The binder covers a surface formed by helices, strands and connecting loops on a winged helix-turn-helix domain-containing protein from Pseudomonas. Exposed methionine and phenylalanine side chains lie there among charged residues and backbone groups available for hydrogen bonding. All structures and binding effects described here are computed, and none has been measured.

Target sequence: ASLLLDPTRMCLIGDYKKLDVSFPEMKILEAFAETRNQILSHDEIARIMGLNITFYDPRALEKSISRLRGKIKGMYGTNAIQSIRGHGYRLVRGLISTA

Starting binder sequence: MSRREREEEERRRTREESEQLYGELKEFLEYLKKKVKNPEDARNPRRYLRSIREWLGENRDNFSEEFLEEVEEILRESERYLEEVKRQ

Predicted starting complex, target first:
Amino acid sequence: ASLLLDPTRMCLIGDYKKLDVSFPEMKILEAFAETRNQILSHDEIARIMGLNITFYDPRALEKSISRLRGKIKGMYGTNAIQSIRGHGYRLVRGLISTA
Amino acid sequence: MSRREREEEERRRTREESEQLYGELKEFLEYLKKKVKNPEDARNPRRYLRSIREWLGENRDNFSEEFLEEVEEILRESERYLEEVKRQ
């Protein structure tokens, strides 16, 4: 994997850099890395964020993912999280492993 | 959207934000006690707590005093734990 998630220290580690992530961002990245196909549905992400999955505001979820995607692109130059229209999001395969 | 509908939506959003933050901080405290054992582990978790306090300071008018008191209790316990880890 190109990047290593350190869930104890809440950072995403590259070759010569590390990106500090928030606690919910860490949990989202960890969940992506632990799924077989690197896909999380909207409801799965909402649950990780602590939103009420029955009636959460999808804009809050979209904003959080957009911010996380932007942080990774800014530090590492890669578009790490891709939307799956109508379902959720995919992490680029093999990009992130956990320590 | 009527005035009543806008006011109900805002109260719902505020309640959702409060519930989300409270749950996140409770999970964070559990994570600290489970994973953060050494001083070198604590740097980013401490920075995250500081950012939460700053954000709450900027947004405290959006939340009830009752909620702010509950969150403060969790924040103090989290900080106390991190301070004990630092002293090892």
């Amino acid at each position: 994997a190109s990047l290593l998630l350190d869930p104890t220290r809440m950072c995403l580690i590259g070759d010569y850099k590390k990106l500090d992530v928030s606690f919910p961002e860490m949990k989202i990245l960890e969940a992506f890395a632990e799924t077989r196909n690197q896909i999380l549905s909207h409801d799965e992400i909402a649950r990780i964020m602590g939103l009420n999955i029955t009636f959460y505001d999808p804009r809050a979820l979209e904003k959080s993912i957009s911010r996380l995607r932007g942080k990774i692109k800014g530090m590492y130059g890669t578009n790490a999280i891709q939307s799956i229209r109508g379902h959720g999001y995919r992490l680029v395969r093999g990009l992130i492993s956990t320590a | 959207m009527s005035r009543r509908e806008r006011e109900e939506e805002e109260r719902r959003r505020t309640r959702e934000e409060s519930e989300q933050l409270y749950g996140e901080l409770k999970e964070f405290l559990e994570y600290l006690k489970k994973k953060v054992k050494n001083p070198e582990d604590a740097r980013n978790p401490r920075r995250y707590l500081r950012s939460i306090r700053e954000w709450l300071g900027e947004n405290r008018d959006n939340f009830s005093e009752e909620f702010l008191e509950e969150v403060e209790e969790i924040l103090r316990e989290s900080e106390r734990y991190l301070e004990e880890v630092k002293r090892q």

The binder is an 88-residue minibinder that meets the target with its first two helices. Every edit is to the binder, and each mutant is built on the running best, initially the starting design.

## Mutant 1: Pro45

Judged against the running best, asparagine in place of Pro45 is predicted to confer greatly diminished binding. The proline, in the second helix, rests against the target's Met10, and the mutant has no reliable placement on the target. Asparagine is more polar and flexible, which may unsettle the starting design's fit, but no contacts are available to confirm this.

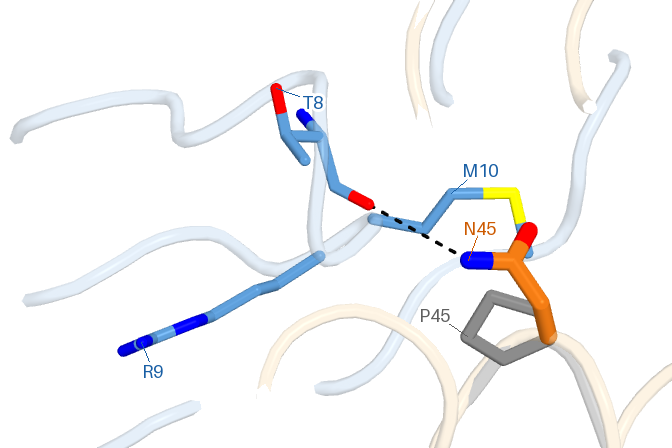
Asparagine in place of Pro45 near the target's Thr8, Arg9 and Met10, with the old side chain gray, the new one orange and target residues blue. In every panel, a dashed line is a polar contact in that particular model; the description keeps to bonds found in a majority of the models.

## Mutant 2: Glu40, Asp41 and Tyr48

With isoleucine in place of Glu40, threonine in place of Asp41 and phenylalanine in place of Tyr48, predicted affinity falls steeply. In the running best, Glu40 grazes the target's Arg9, Asp41 forms a salt bridge with it, and Tyr48 lies against the target's Met10, Ser22, Phe23 and Pro24. The mutant's position is uncertain. Losing negative charge beside an arginine could be responsible, as could losing the tyrosine hydroxyl.

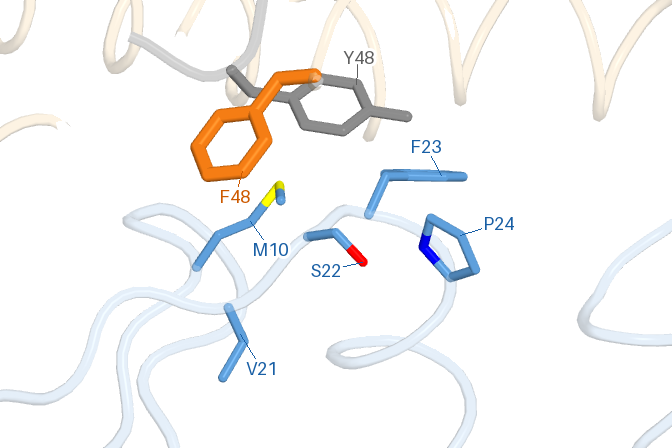
Phenylalanine in place of Tyr48, with the target's Met10, Ser22, Phe23 and Pro24.

## Mutant 3: Tyr31 and Pro45

The mutant with histidine in place of Tyr31 and asparagine in place of Pro45 is expected to lose much of its affinity. Tyr31, in the first helix, hydrogen bonds to the target's Thr8 backbone and packs against its Met10, Phe23 and Met26. No dependable bound arrangement emerges. The asparagine alone already does comparable harm, so the histidine's own effect is unclear.

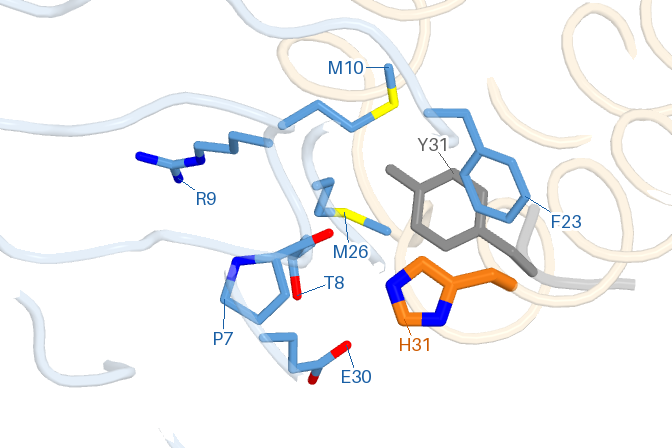
Histidine in place of Tyr31, overlaid on the earlier design's pose, with the target's Thr8, Met10, Phe23 and Met26.

## Mutant 4: Arg12, Gln20 and Lys35

As a result of asparagine in place of Arg12, histidine in place of Gln20 and leucine in place of Lys35, computed affinity decreases sharply. Arg12 and Lys35 only brush the target, at Phe55 and Thr8 respectively. Gln20 hydrogen bonds to the target's Met49 backbone and touches its Leu51. The mutant cannot be placed with confidence, and the cause cannot be traced to any one of these first-helix edits.

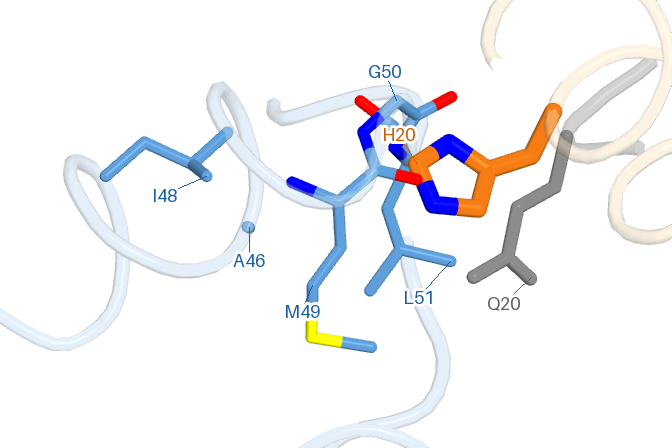
Histidine in place of Gln20, overlaid on the earlier design's pose, with the target's Met49, Gly50 and Leu51.

## Mutant 5: Glu27, Lys35 and Arg47

The model suggests that methionine in place of Glu27, arginine in place of Lys35 and histidine in place of Arg47 leave affinity higher than before. Met27 gives up the glutamate's salt bridge to the target's Lys27 but still lies on the target's Phe23, a natural partner for a nonpolar side chain. Arg35 reaches the target's Pro7 and pairs with its Glu30. His47 makes no lasting contact, whereas Arg47 pairs with the target's Asp20.

The new packing and charge pairing may outweigh the lost bridges, though the credit is shared. All three edits enter the running best.

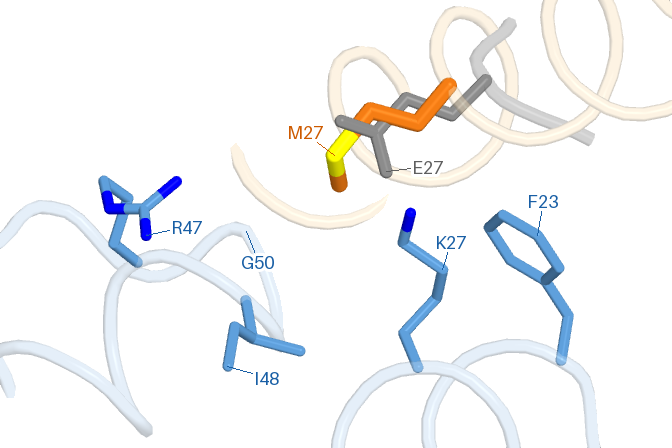
Methionine in place of Glu27, with the target's Phe23 and Lys27.

## Mutant 6: Phe28, Asp41 and Tyr48

Judged against the running best, tyrosine in place of Phe28, tyrosine in place of Asp41 and methionine in place of Tyr48 are predicted to weaken binding severely. The edits add a hydroxyl to a ring that touches the target's Phe23, remove the partner of its Arg9, and swap the ring on its Met10 for a flexible chain. Any could contribute, and the model finds no convincing way to seat the mutant.

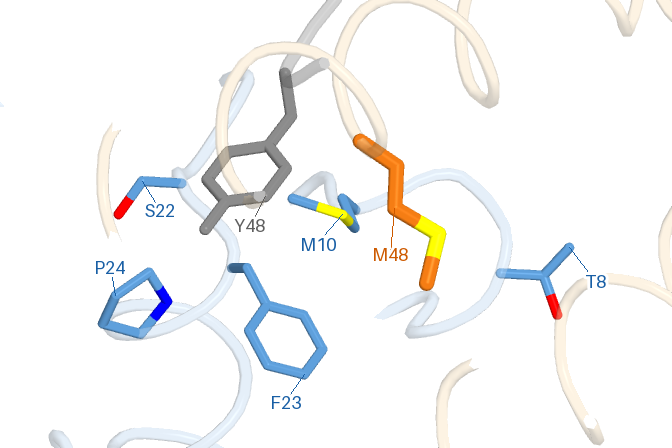
Methionine in place of Tyr48, with the target's Met10, Ser22, Phe23 and Pro24.

## Mutant 7: Glu19 and Phe28

For the mutant with tyrosine in place of Glu19 and valine in place of Phe28, modelled affinity falls a long way. Tyr19 loses the glutamate's faint contact with the target's Gly50 and Asn52, while Val28 still reaches the target's Phe23. Elsewhere, Glu40 gains a salt bridge to the target's Arg9, but Pro45 leaves the target's Met10 and Tyr48 leaves its Pro24. The smaller valine may support the neighboring packing poorly, although it is not tested alone.

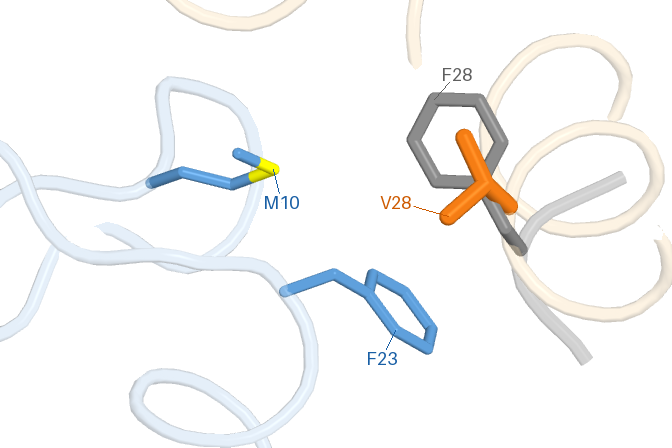
Valine in place of Phe28, with the target's Met10 and Phe23.

## Mutant 8: Asp41 and Pro45

The mutant with glutamate in place of Asp41 and phenylalanine in place of Pro45 loses a great deal of predicted affinity. The original residues sit a helical turn apart, against the target's Thr8, Arg9 and Met10. Glutamate preserves the charge, but both replacements are larger. Crowding is therefore plausible, though the mutant's placement is too doubtful to show it.

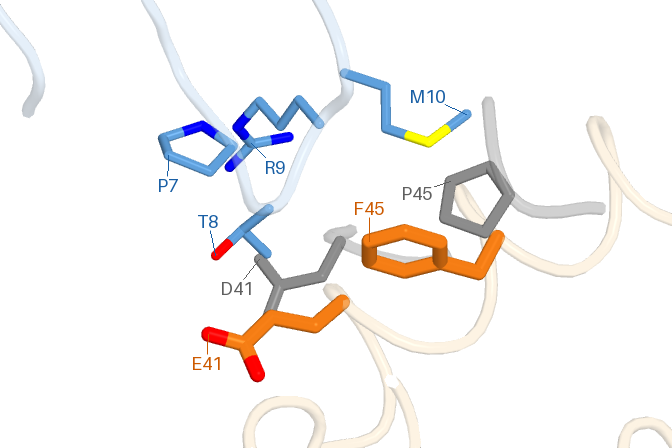
Glutamate in place of Asp41 and phenylalanine in place of Pro45, with the target's Thr8, Arg9 and Met10.

## Mutant 9: Tyr31, Asn44 and Tyr48

With leucine in place of Tyr31, glycine in place of Asn44 and isoleucine in place of Tyr48, expected affinity decreases drastically. Both tyrosines cover the target's Met10 and Phe23, and Asn44 hydrogen bonds to the target's Asp20 and the backbone of its Arg9 and Met10. No trustworthy complex results, perhaps because aromatic packing and polar anchoring are removed together.

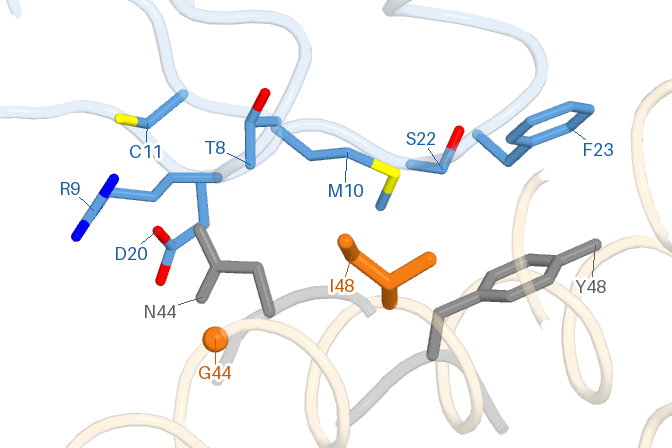
Glycine in place of Asn44 and isoleucine in place of Tyr48, with the target's Arg9, Met10, Asp20 and Phe23.

## Mutant 10: Val36

The model suggests that tyrosine in place of Val36 leaves affinity far lower than before. The valine sits in the loop between the first two helices, just within reach of the target's Thr8. Tyrosine packs against that threonine and hydrogen bonds to its backbone, while Tyr31 gains a hydrogen bond to the target's Pro7 backbone. These added contacts do not explain the loss.

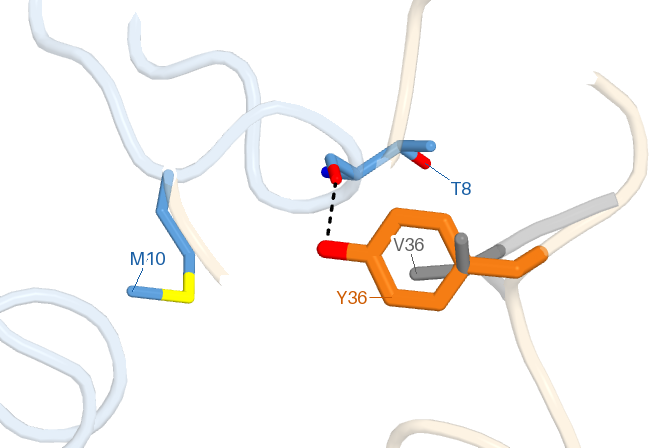
Tyrosine in place of Val36, with the target's Thr8 and Met10.

## Mutant 11: Phe28 and Tyr48

Judged against the running best, tyrosine in place of Phe28 with isoleucine in place of Tyr48 confers much poorer predicted binding. Both original rings touch the target's Phe23, and the mutant finds no well-defined position. Unlike mutant 6, it retains Asp41, so editing the two rings is enough to cause a large loss. Their shape and polarity probably matter here.

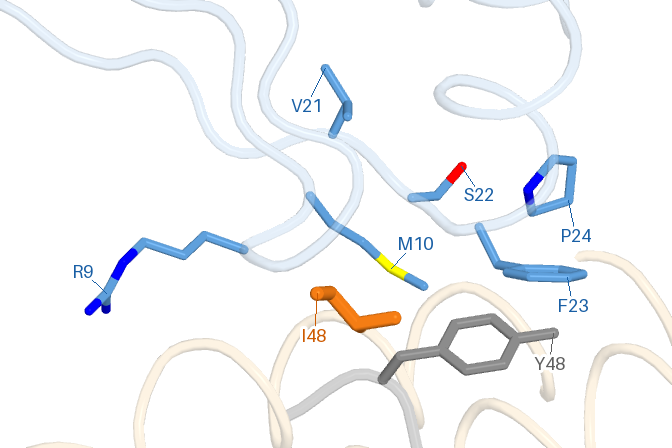
Isoleucine in place of Tyr48, with the target's Met10, Ser22, Phe23 and Pro24.

## Mutant 12: Gln20

With asparagine in place of Gln20, computed affinity stays about level. By this stage Gln20 simply packs against the target's Leu51, without its original backbone hydrogen bond. The shorter amide makes the same contact, suggesting some tolerance for length. The running best keeps glutamine.

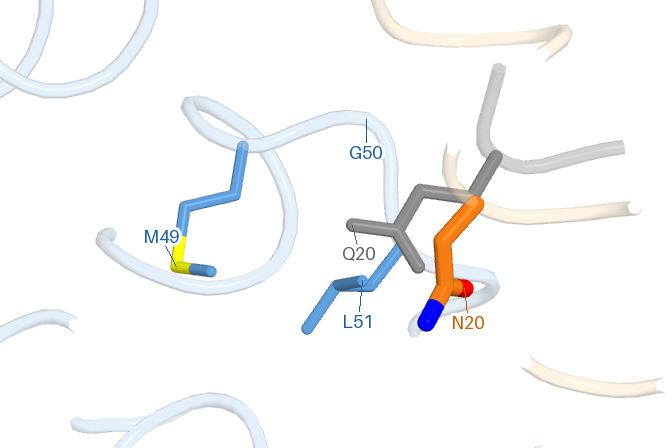
Asparagine in place of Gln20, with the target's Met49, Gly50 and Leu51.

## Mutant 13: Met27, Arg35 and Tyr48

The mutant with asparagine in place of Met27, isoleucine in place of Arg35 and phenylalanine in place of Tyr48 is predicted to lose affinity heavily. The edits put a short polar group beside the target's Phe23, remove the charge paired with its Glu30, and again delete the tyrosine hydroxyl. The bound arrangement is unresolved, and the separate costs are unknown.

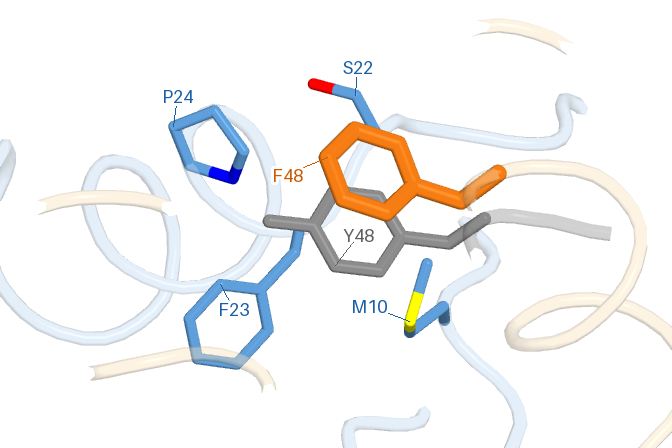
Phenylalanine in place of Tyr48, with the target's Met10, Ser22, Phe23 and Pro24.

## Mutant 14: Tyr31 and Pro45

As a result of histidine in place of Tyr31 and asparagine in place of Pro45, predicted affinity increases. His31 retains packing on the target's Thr8, Met10 and Phe23, but loses the tyrosine's contact with its Met26 and hydrogen bond to the Thr8 backbone. Asn45 now bonds to that backbone while still touching Met10.

Nearby, Phe28 reaches the target's Met10, and Arg35 shifts from the target's Pro7 to its Thr8. Asn44 trades hydrogen bonds to the target's Arg9 and Asp20 for one to its Val21 backbone.

The same pair fares very badly in mutant 3, so its benefit depends on the edits since inherited from mutant 5, which may allow this rearrangement. Both edits are carried forward.

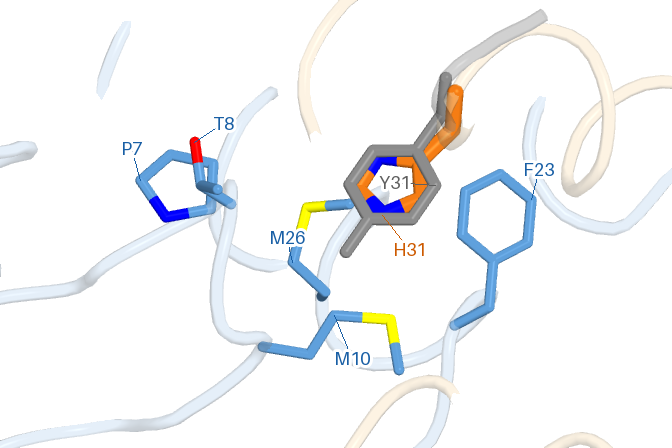
Histidine in place of Tyr31, with the target's Thr8, Met10, Phe23 and Met26.

## Mutant 15: Val36

The model suggests that threonine in place of Val36 leaves affinity much lower than before. The light contact with the target's Thr8 disappears, and the binder adopts a different pose. Threonine is close to valine in size, but shares a hydroxyl with the tyrosine of mutant 10. One inference is that a nonpolar residue here helps hold the binder's loop in shape.

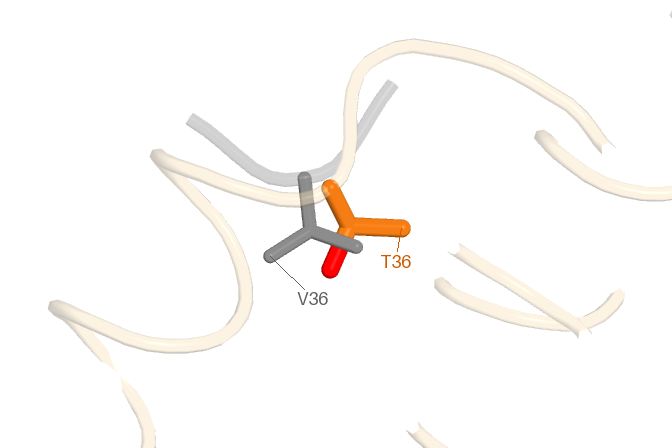
Threonine in place of Val36, with the old binder overlaid on the new pose and no target residue near enough to draw.

## Mutant 16: Gly23

Judged against the running best, asparagine in place of Gly23 is expected to confer improved binding. The glycine, in the first helix, has no lasting contact with the target. Asparagine packs against the target's Gly50 and hydrogen bonds to its backbone, and Gln20 also comes to rest on Gly50. A glycine leaves its backbone accessible, which probably makes it a good partner for a short amide. The edit joins the running best.

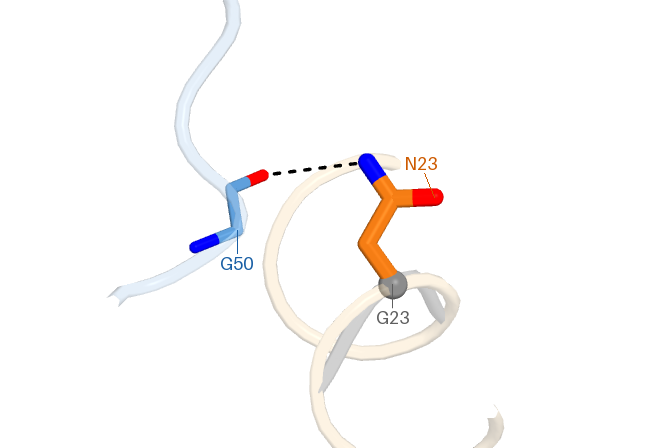
Asparagine in place of the binder's Gly23, with the target's Gly50.

## Mutant 17: Glu19, Phe28 and Tyr48

For the mutant with glutamine in place of Glu19, aspartate in place of Phe28 and phenylalanine in place of Tyr48, predicted affinity plunges. Glu19 is peripheral, whereas both rings lie on the target's Met10 and Phe23. Burying an aspartate against those nonpolar residues would be costly, but the mutant has no credible pose and the other edits may contribute.

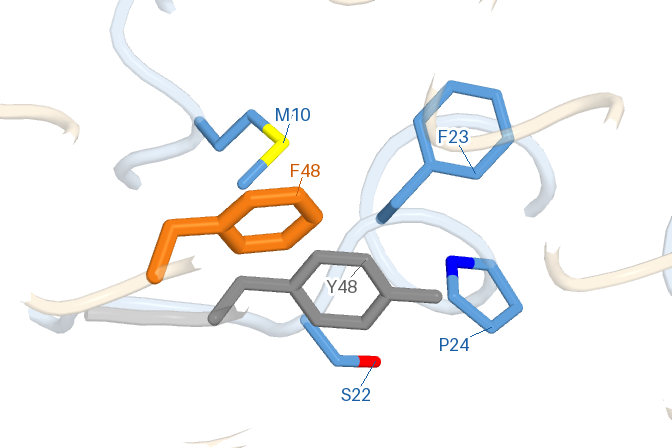
Phenylalanine in place of Tyr48, overlaid on the earlier design's pose, with the target's Met10, Ser22, Phe23 and Pro24.

## Mutant 18: Arg35

The mutant with threonine in place of Arg35 roughly keeps its modelled affinity. Arginine packs on the target's Thr8 and forms a salt bridge with its Glu30, while threonine only skims Thr8. The bridge thus seems to add little at this stage, perhaps because water competes for both charges. Arginine is retained.

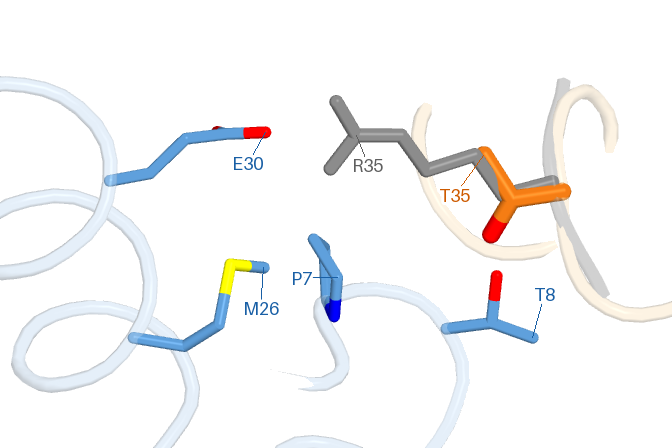
Threonine in place of Arg35, with the target's Pro7, Thr8, Met26 and Glu30.

## What the predictions favor

The best design overall is mutant 16, carrying Asn23, Met27, His31, Arg35, Asn45 and His47. It is predicted to bind far better than the starting design, and its interface is modelled with confidence.

Final binder sequence: MSRREREEEERRRTREESEQLYNELKMFLEHLKKRVKNPEDARNNRHYLRSIREWLGENRDNFSEEFLEEVEEILRESERYLEEVKRQ

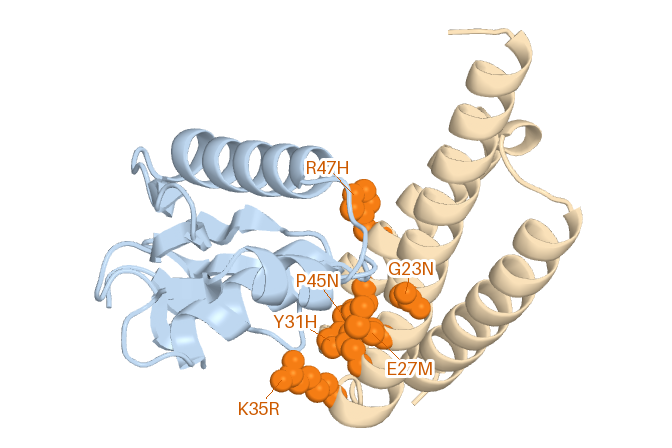
The final complex, with the target pale blue, the binder pale orange and side chains that differ from the start as orange spheres.

The predictions favor covering the target's Met10 and Phe23 with rings, supplied by the binder's Phe28, His31 and Tyr48, with Met27 alongside. Every mutant that alters Phe28 or Tyr48 fares much worse, although neither is ever edited alone.

Around this center, they favor short amides that bond to the target's backbone: Asn23 to Gly50, Asn44 to Met10 and Val21, and Asn45 to Thr8. His31 and Asn45 are favored as a pair, and only with the edits of mutant 5 present. The binder's Asp41 and Arg43 supply opposite charges for the target's Arg9 and Asp20, while positions 20 and 35 tolerate the shorter polar residues tried.

The predictions argue against polar or bulky replacements for the binder's Val36 and against smaller or more polar residues at its position 28. They also warn against judging an edit by its contacts alone, since a mutant can add hydrogen bonds and still lose predicted affinity.